Client: How can a nanobody grip a surface where charged side chains, which prefer water, sit among small nonpolar patches? The site spans helix, strand and loop on the nucleotide exchange factor GrpE from Actinomycetes.

Target: MSGTEQGGTASDHAVETTLETTIADELLDQALAERRALVQLCLYALDRARSAGVVERLEEGLAAIGVTAVRPDGERFDPSRHEAGGTVPTPDASLDGVVAETEVVGFADRGRTLRAPIVTVYTAR

Starting nanobody: QVQLQESGGGLVQAGGSLRLSCAASGSTFGISPMGWYRQAPGKEREFVAGILRLGAANYADSVKGRFTISRDNAKNTVYLQMNSLKPEDTAVYYCAVRLRGRGGSFGTNAEDYNYWGQGTQVTVSS

Co-folded model of the target and the binder:
């Protein structure tokens, strides 16, 4: 990193710039870790919320920073994106493999899955 | 924290109909599933029907085609429409619910339910 020349202003500038970049990277890493920890606390609180208002406020706050809820009710079950927590029978064959209900809401952080939703899936008889 | 009140039981002749209701009050956010169990004198309590928040329902084989479970989420109330009643349907009918929690199974197991009502008597005379 240091310049190829002894005792120049360019060499001092390169060292100073490298140190500033290292400090900025450490601060960014810490900020991202703290953000992740706070998001996990919000998910913990959301899972235990006792009112729709608390759920709405937490989801709005999470969405504002790019953490979005995933509720695939009525969509096709997709094992790459959803976890099956159970099944329920249906006489309607067109519902086979359709998500009947989301039991635990999933979340994605700016498109990256944080946790898959846990769902109940219809099964045809 | 959740209180359940059953109603609609009574005496009815075989072949008749009754409609049971169960209203949940208190801390009711996130209830799913809701279900009905019954217990005849000298017998173990048995599953009758259960329903998830969005309407997916399951029934005991002995009542399929005769009983229909439904729910009104705005009122946190579950209903059991009982048609073509038989003397064998005579029992105390209990409402049960589960508050929202991690992971779920569809509610055919009594251990899945956290709160139970006091029961309502259904008597079917021959």
């Amino acid at each position: 990193m240091s310049g190829t020349e002894q005792g120049g202003t360019a060499s001092d500038h390169a060292v100073e710039t490298t140190l500033e970049t290292t400090i900025a990277d450490e601060l960014l890493d810490q900020a991202l870790a703290e953000r992740r920890a706070l998001v996990q606390l919000c998910l913990y609180a959301l899972d235990r919320a006792r009112s729709a208002g608390v759920v709405e406020r937490l989801e709005e706050g999470l969405a504002a920073i790019g953490v979005t809820a995933v509720r695939p009710d009525g969509e096709r079950f997709d094992p790459s994106r959803h976890e099956a927590g159970g099944t329920v029978p249906t006489p309607d064959a067109s519902l086979d493999g359709v998500v009947a209900e989301t039991e635990v809401v999933g979340f994605a952080d700016r498109g990256r899955t944080l946790r898959a939703p846990i769902v109940t899936v219809y099964t045809a008889r | 924290q959740v209180q359940l009140q059953e109603s609609g039981g009574g005496l009815v002749q075989a072949g008749g109909s009754l409609r049971l209701s169960c209203a949940a009050s208190g801390s009711t956010f996130g209830i799913s599933p809701m279900g009905w169990y019954r217990q005849a004198p000298g017998k173990e309590r048995e599953f009758v029907a259960g329903i998830l928040r969005l309407g997916a329902a399951n029934y005991a084989d002995s009542v399929k085609g005769r009983f229909t479970i439904s729910r009104d989420n705005a009122k946190n109330t579950v209903y059991l429409q009982m048609n073509s009643l038989k003397p064998e349907d005579t029992a105390v009918y209990y409402c049960a619910v589960r508050l929202r929690g991690r992971g779920g199974s569809f509610g055919t197991n009594a251990e899945d339910y956290n709160y139970w009502g006091q029961g309502t008597q259904v008597t079917v005379s021959s």

Consultant: It has to cover the nonpolar patches without stranding the charges. Every structure and outcome here is a model's prediction, untested by experiment. Numbering runs sequentially along each chain, not by an antibody scheme.

Client: Binder L99, in CDR3, has no steady target contact. With L99Y, would the nanobody hold on more firmly?

Consultant: No, less firmly, by prediction. The variant has no reliable pose, and the contacts don't explain why.

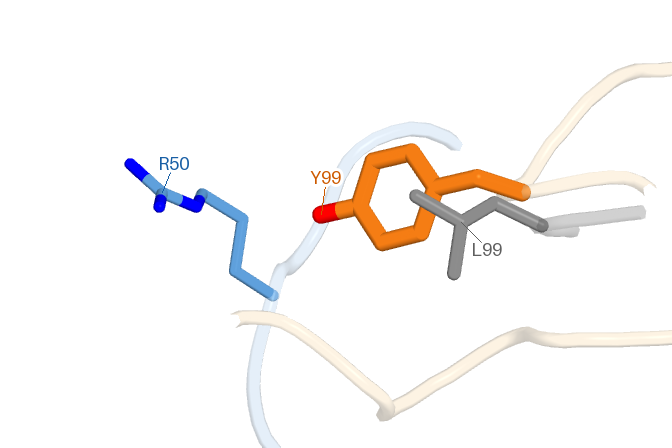
L99Y near target R50, with the old side chain gray, the new one orange and target residues blue. Each close-up shows one of several predicted models, with close polar atoms joined by dashes; the text follows the consensus of the predictions, so the two can differ.

Client: Binder S32, in CDR1, hydrogen-bonds to target E101. Would S32I bind better or worse?

Consultant: Worse, the model suggests, with no settled placement. Isoleucine cannot make that side-chain bond, and perhaps nothing here compensates.

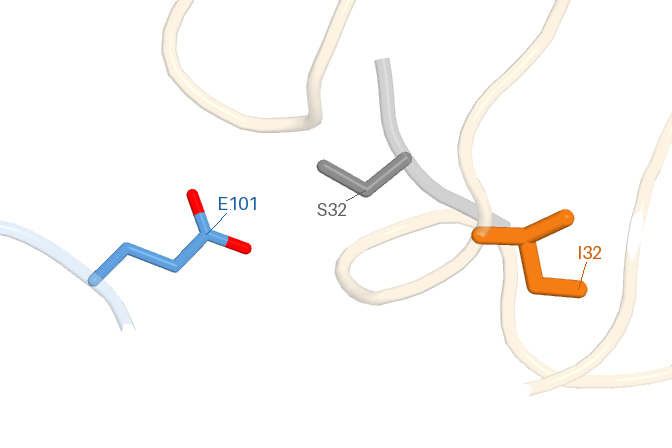
S32I beside target E101.

Client: Binder L54, in CDR2, rests against target D73 and E101. Is L54K a stronger or weaker binder?

Consultant: Weaker, as computed, and its position is uncertain. Lysine seems a natural partner for acids, but leucine's compact shape may matter more than an exposed charge.

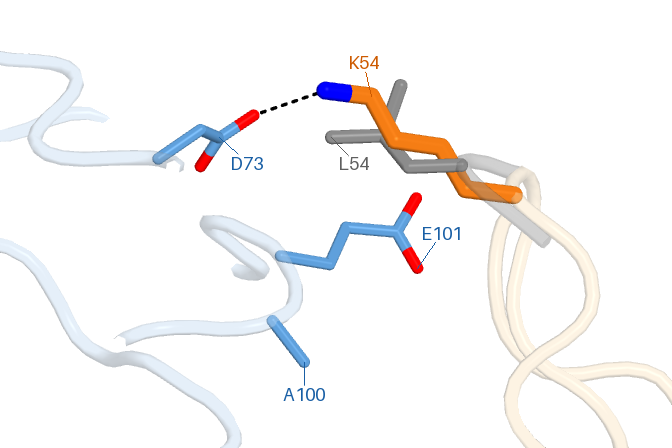
L54K with target D73, A100 and E101.

Client: Does S32L/R100K/F106L leave the target more firmly bound? Besides the bond from S32, binder R100 grazes target L46 and D47, and binder F106 lies against target V88.

Consultant: No, about as firmly in the prediction, though the pose changes. L32 has no steady contact, and L106 still meets V88. K100 lies against D47 and hydrogen-bonds to the backbone of target L46, D47 and A49. Gains and losses may cancel, and the starting nanobody remains the best design so far.

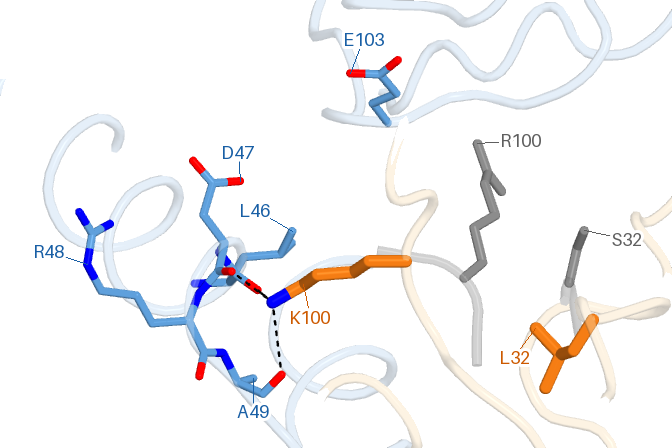
R100K and S32L with target L46, D47, A49 and E103, the old binder laid onto the new pose.

Client: Characterise F29Q/L52H/A57W. Binder F29 covers target R50, S51, A52 and V55; binder L52 meets target E101 and T120; binder A57 skims target V88 and P89.

Consultant: Unfavourable: predicted binding suffers, and no dependable pose emerges. Two nonpolar contacts turn polar while a small residue becomes bulky, and any of these could be responsible.

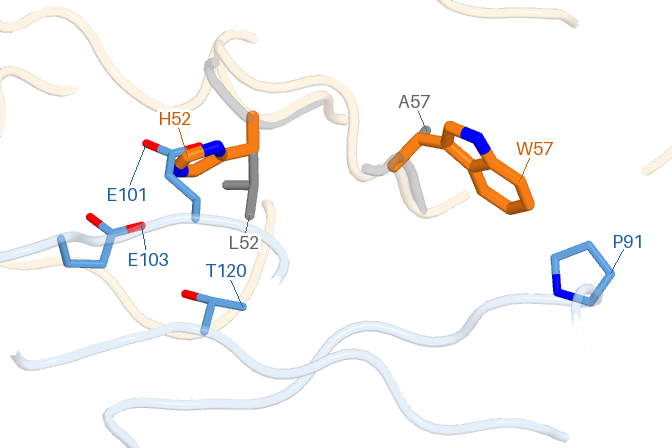
L52H and A57W with target P91, E101, E103 and T120, the variant laid onto the earlier pose.

Client: Binder G104, in CDR3, only brushes target G85, G86 and E103. Would G104Y hold more firmly?

Consultant: Less firmly, the model says, and it cannot place the variant with confidence. The loop may need glycine's flexibility or small size.

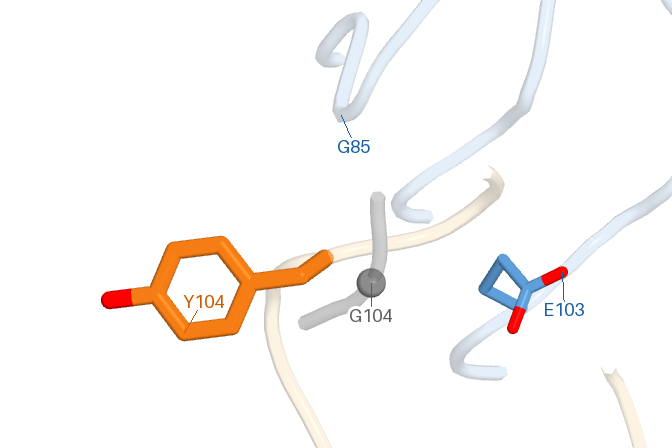
G104Y near target G85 and E103.

Client: Binder N58, in CDR2, sits against target P89. Is N58F better or worse?

Consultant: Worse, as modelled, with no clear docking. Aromatic rings often stack well on proline, but this one may be too large for the space.

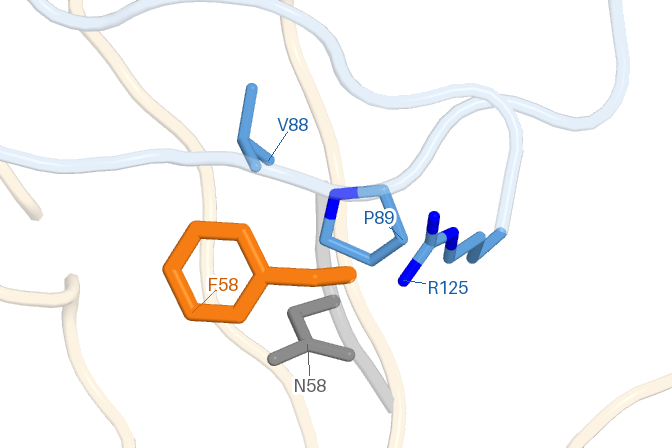
N58F with target V88, P89 and R125.

Client: Is R100Y alone stronger or weaker? The binder's arginine makes only glancing contact with target L46 and D47.

Consultant: Predicted weaker, without a trustworthy pose. A flexible, positive side chain may suit the backbone oxygens at this helix end better than a rigid ring.

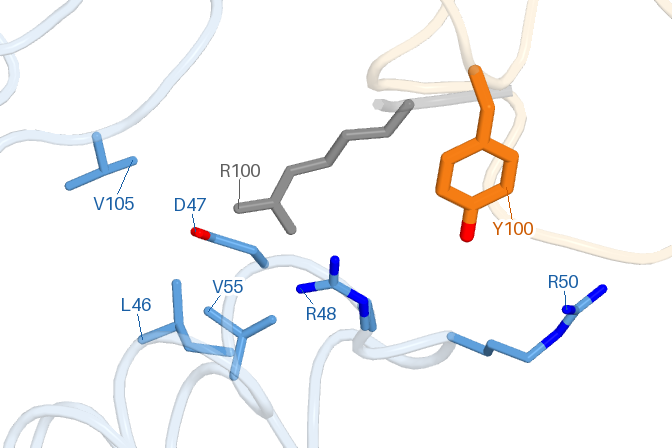
R100Y near target L46, D47, R48 and R50, the variant laid onto the earlier pose.

Client: Binder F106 leans on target V88. I'm curious whether F106Y gives a firmer hold.

Consultant: No, the expected hold is looser and the placement unresolved. The added hydroxyl may be awkward beside a nonpolar valine.

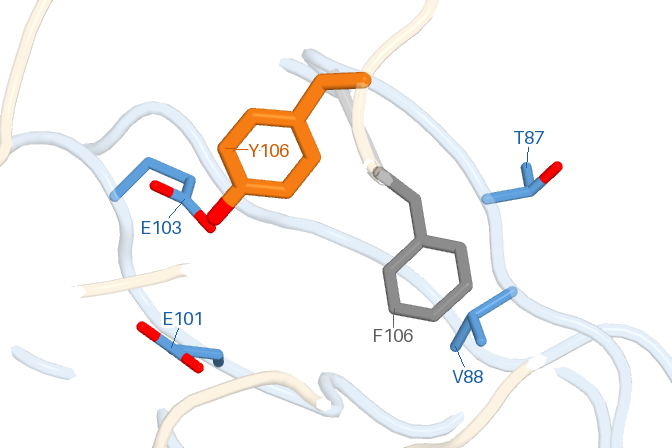
F106Y with target T87, V88, E101 and E103, the variant laid onto the earlier pose.

Client: What is the effect of L52P, where the binder's leucine contacts target E101 and T120?

Consultant: Unfavourable by prediction, with no convincing pose. Proline shortens the side chain's reach and constrains the backbone, which could distort CDR2.

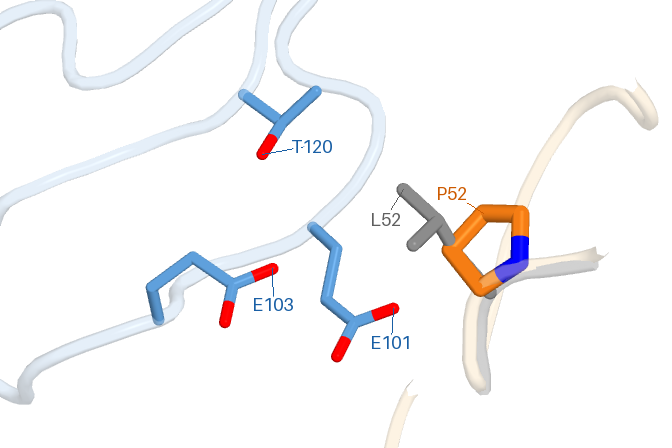
L52P with target E101, E103 and T120, the variant laid onto the earlier pose.

Client: Would F29E/A57I/R100A grip more firmly? It replaces the binder's ring on target R50, S51, A52 and V55, and its light touches on V88/P89 and L46/D47.

Consultant: No, computed binding weakens and the pose is in doubt. Putting a charge on the nonpolar A52/V55 patch is a plausible cost, but the edits can't be separated.

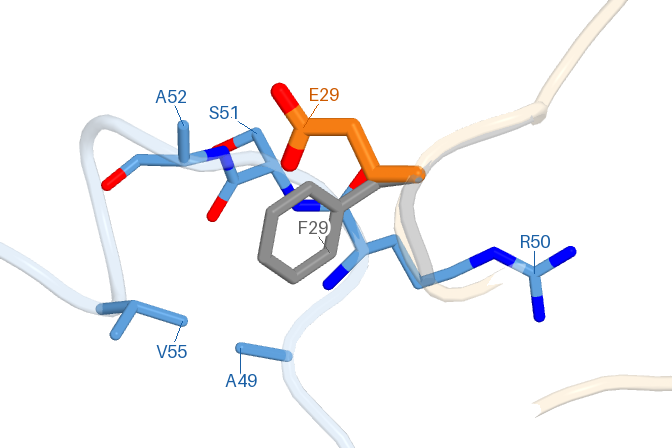
F29E with target R50, S51, A52 and V55, the variant laid onto the earlier pose.

Client: Is F29V, replacing only that ring on the target's R50-to-V55 patch, better or worse?

Consultant: Worse in the model, again with no secure placement. Valine is nonpolar too, so the patch probably needs a broader side chain. The starting nanobody is still the best design so far.

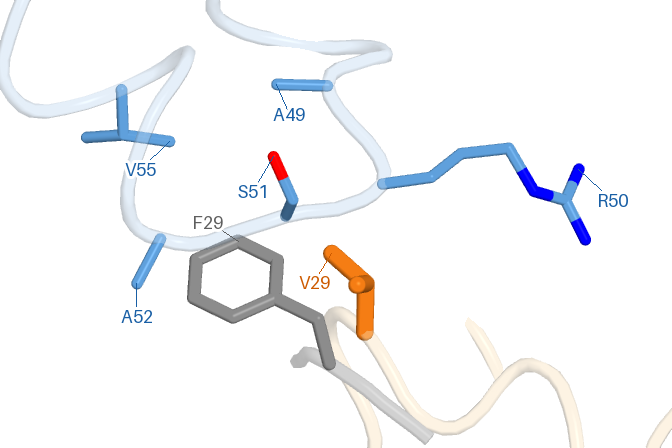
F29V with target R50, S51, A52 and V55, the variant laid onto the earlier pose.

Client: Is F29Y/S32I/D112E stronger or weaker? Binder F29 covers that patch, S32 bonds to target E101, and D112, in CDR3, has no steady contact.

Consultant: Far stronger, by prediction, and it becomes the best design so far. Y29 keeps the ring's contacts, I32 settles against target E103, and E112 still has no steady partner. Salt bridges appear from binder R53 to target E101 and from binder R98 to E103, which may account for the gain. S32I alone was worse, so context matters, but no single edit can take the credit.

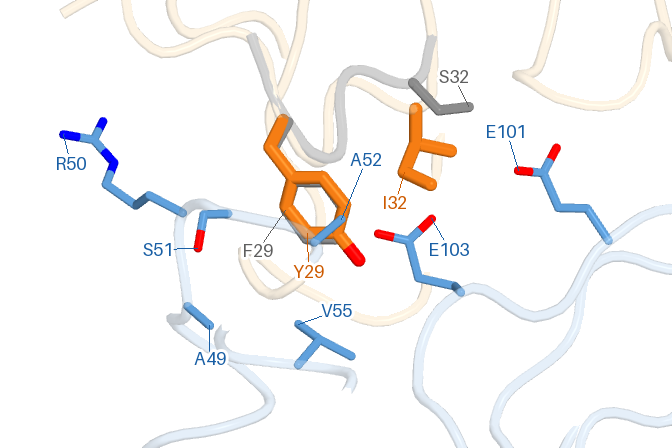
F29Y and S32I with target R50, S51, A52, V55, E101 and E103.

Client: In this new design, binder R100 lies against target D47 and hydrogen-bonds to the backbone of L46, D47 and A49. Does R100K leave the target more firmly bound?

Consultant: No, far less firmly as modelled, and no reliable pose remains. Arginine's broad tip may bridge those backbone oxygens best in this arrangement. Lysine reached them earlier, but with other edits and a different pose. R100 stays.

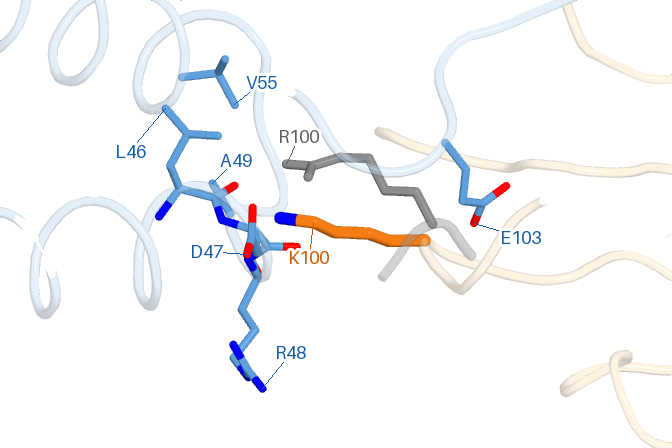
R100K with target L46, D47, R48 and A49, the variant laid onto the earlier pose.

Client: Characterise A57T, where the binder's alanine hardly reaches target V88 and P89.

Consultant: Favourable: predicted binding improves, and the edit is carried forward. Threonine touches them just as lightly, so the contacts don't explain the gain.

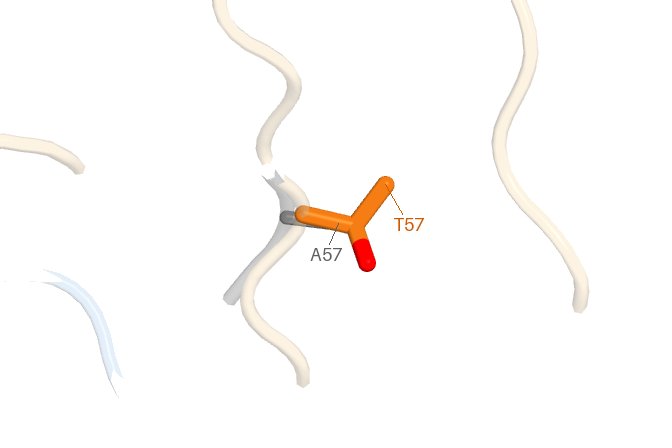
A57T, with no target residue close enough to be drawn.

Client: Binder L99 now rests on target R50. Would L99Y hold more firmly than the best design so far?

Consultant: Yes, more firmly in the prediction, so it is kept. Y99 also lies against R50; binder I32 gains contact with target E101, while binder R100 no longer rests against D47. The ring may offer arginine a broader face. The same edit was worse in the starting nanobody, perhaps because position 99 did not yet engage R50.

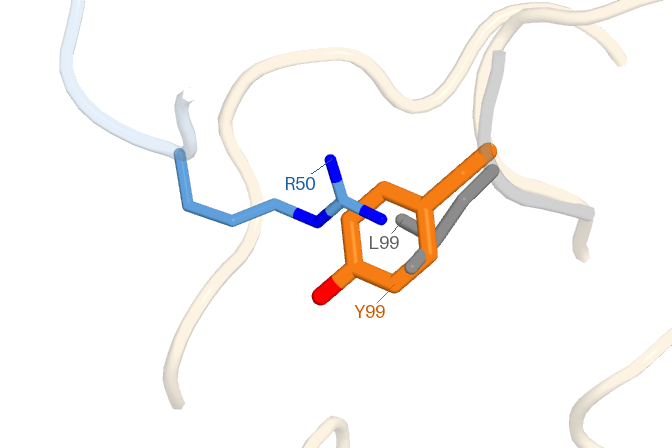
L99Y beside target R50.

Client: Which design is best overall?

Consultant: The one carrying F29Y/S32I/A57T/L99Y/D112E. It is predicted to bind far better than the start, with a confidently modelled interface.

Final nanobody: QVQLQESGGGLVQAGGSLRLSCAASGSTYGIIPMGWYRQAPGKEREFVAGILRLGATNYADSVKGRFTISRDNAKNTVYLQMNSLKPEDTAVYYCAVRYRGRGGSFGTNAEEYNYWGQGTQVTVSS

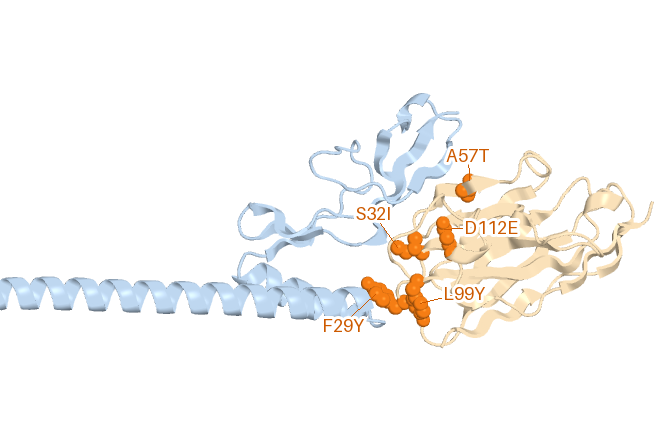
The whole final complex, target pale blue and binder pale orange, with side chains that differ from the start as orange spheres.

Client: So what does this target want from a binder?

Consultant: The predictions favor an aromatic ring at binder position 29 over target R50, S51, A52 and V55, and tyrosine at 99 once that position reaches R50. They favor arginines at binder 53, 98 and 102, paired with target E101, E103 and E83, and at 100 for the backbone of L46, D47 and A49.

Nonpolar binder residues supply the close fit: L52 and L54 around target E101, A56 and F106 on V88, and I32 on E101 and E103, though I32 was favored only alongside other edits. Binder N58 covers target P89, and threonine suits position 57.

The predictions argue against a small or strongly polar side chain at binder 29, proline at 52, lysine at 54, rings at 58 or 104, tyrosine at 106, and replacing R100. An edit that is disfavored in one design can still be favored once the surrounding contacts change.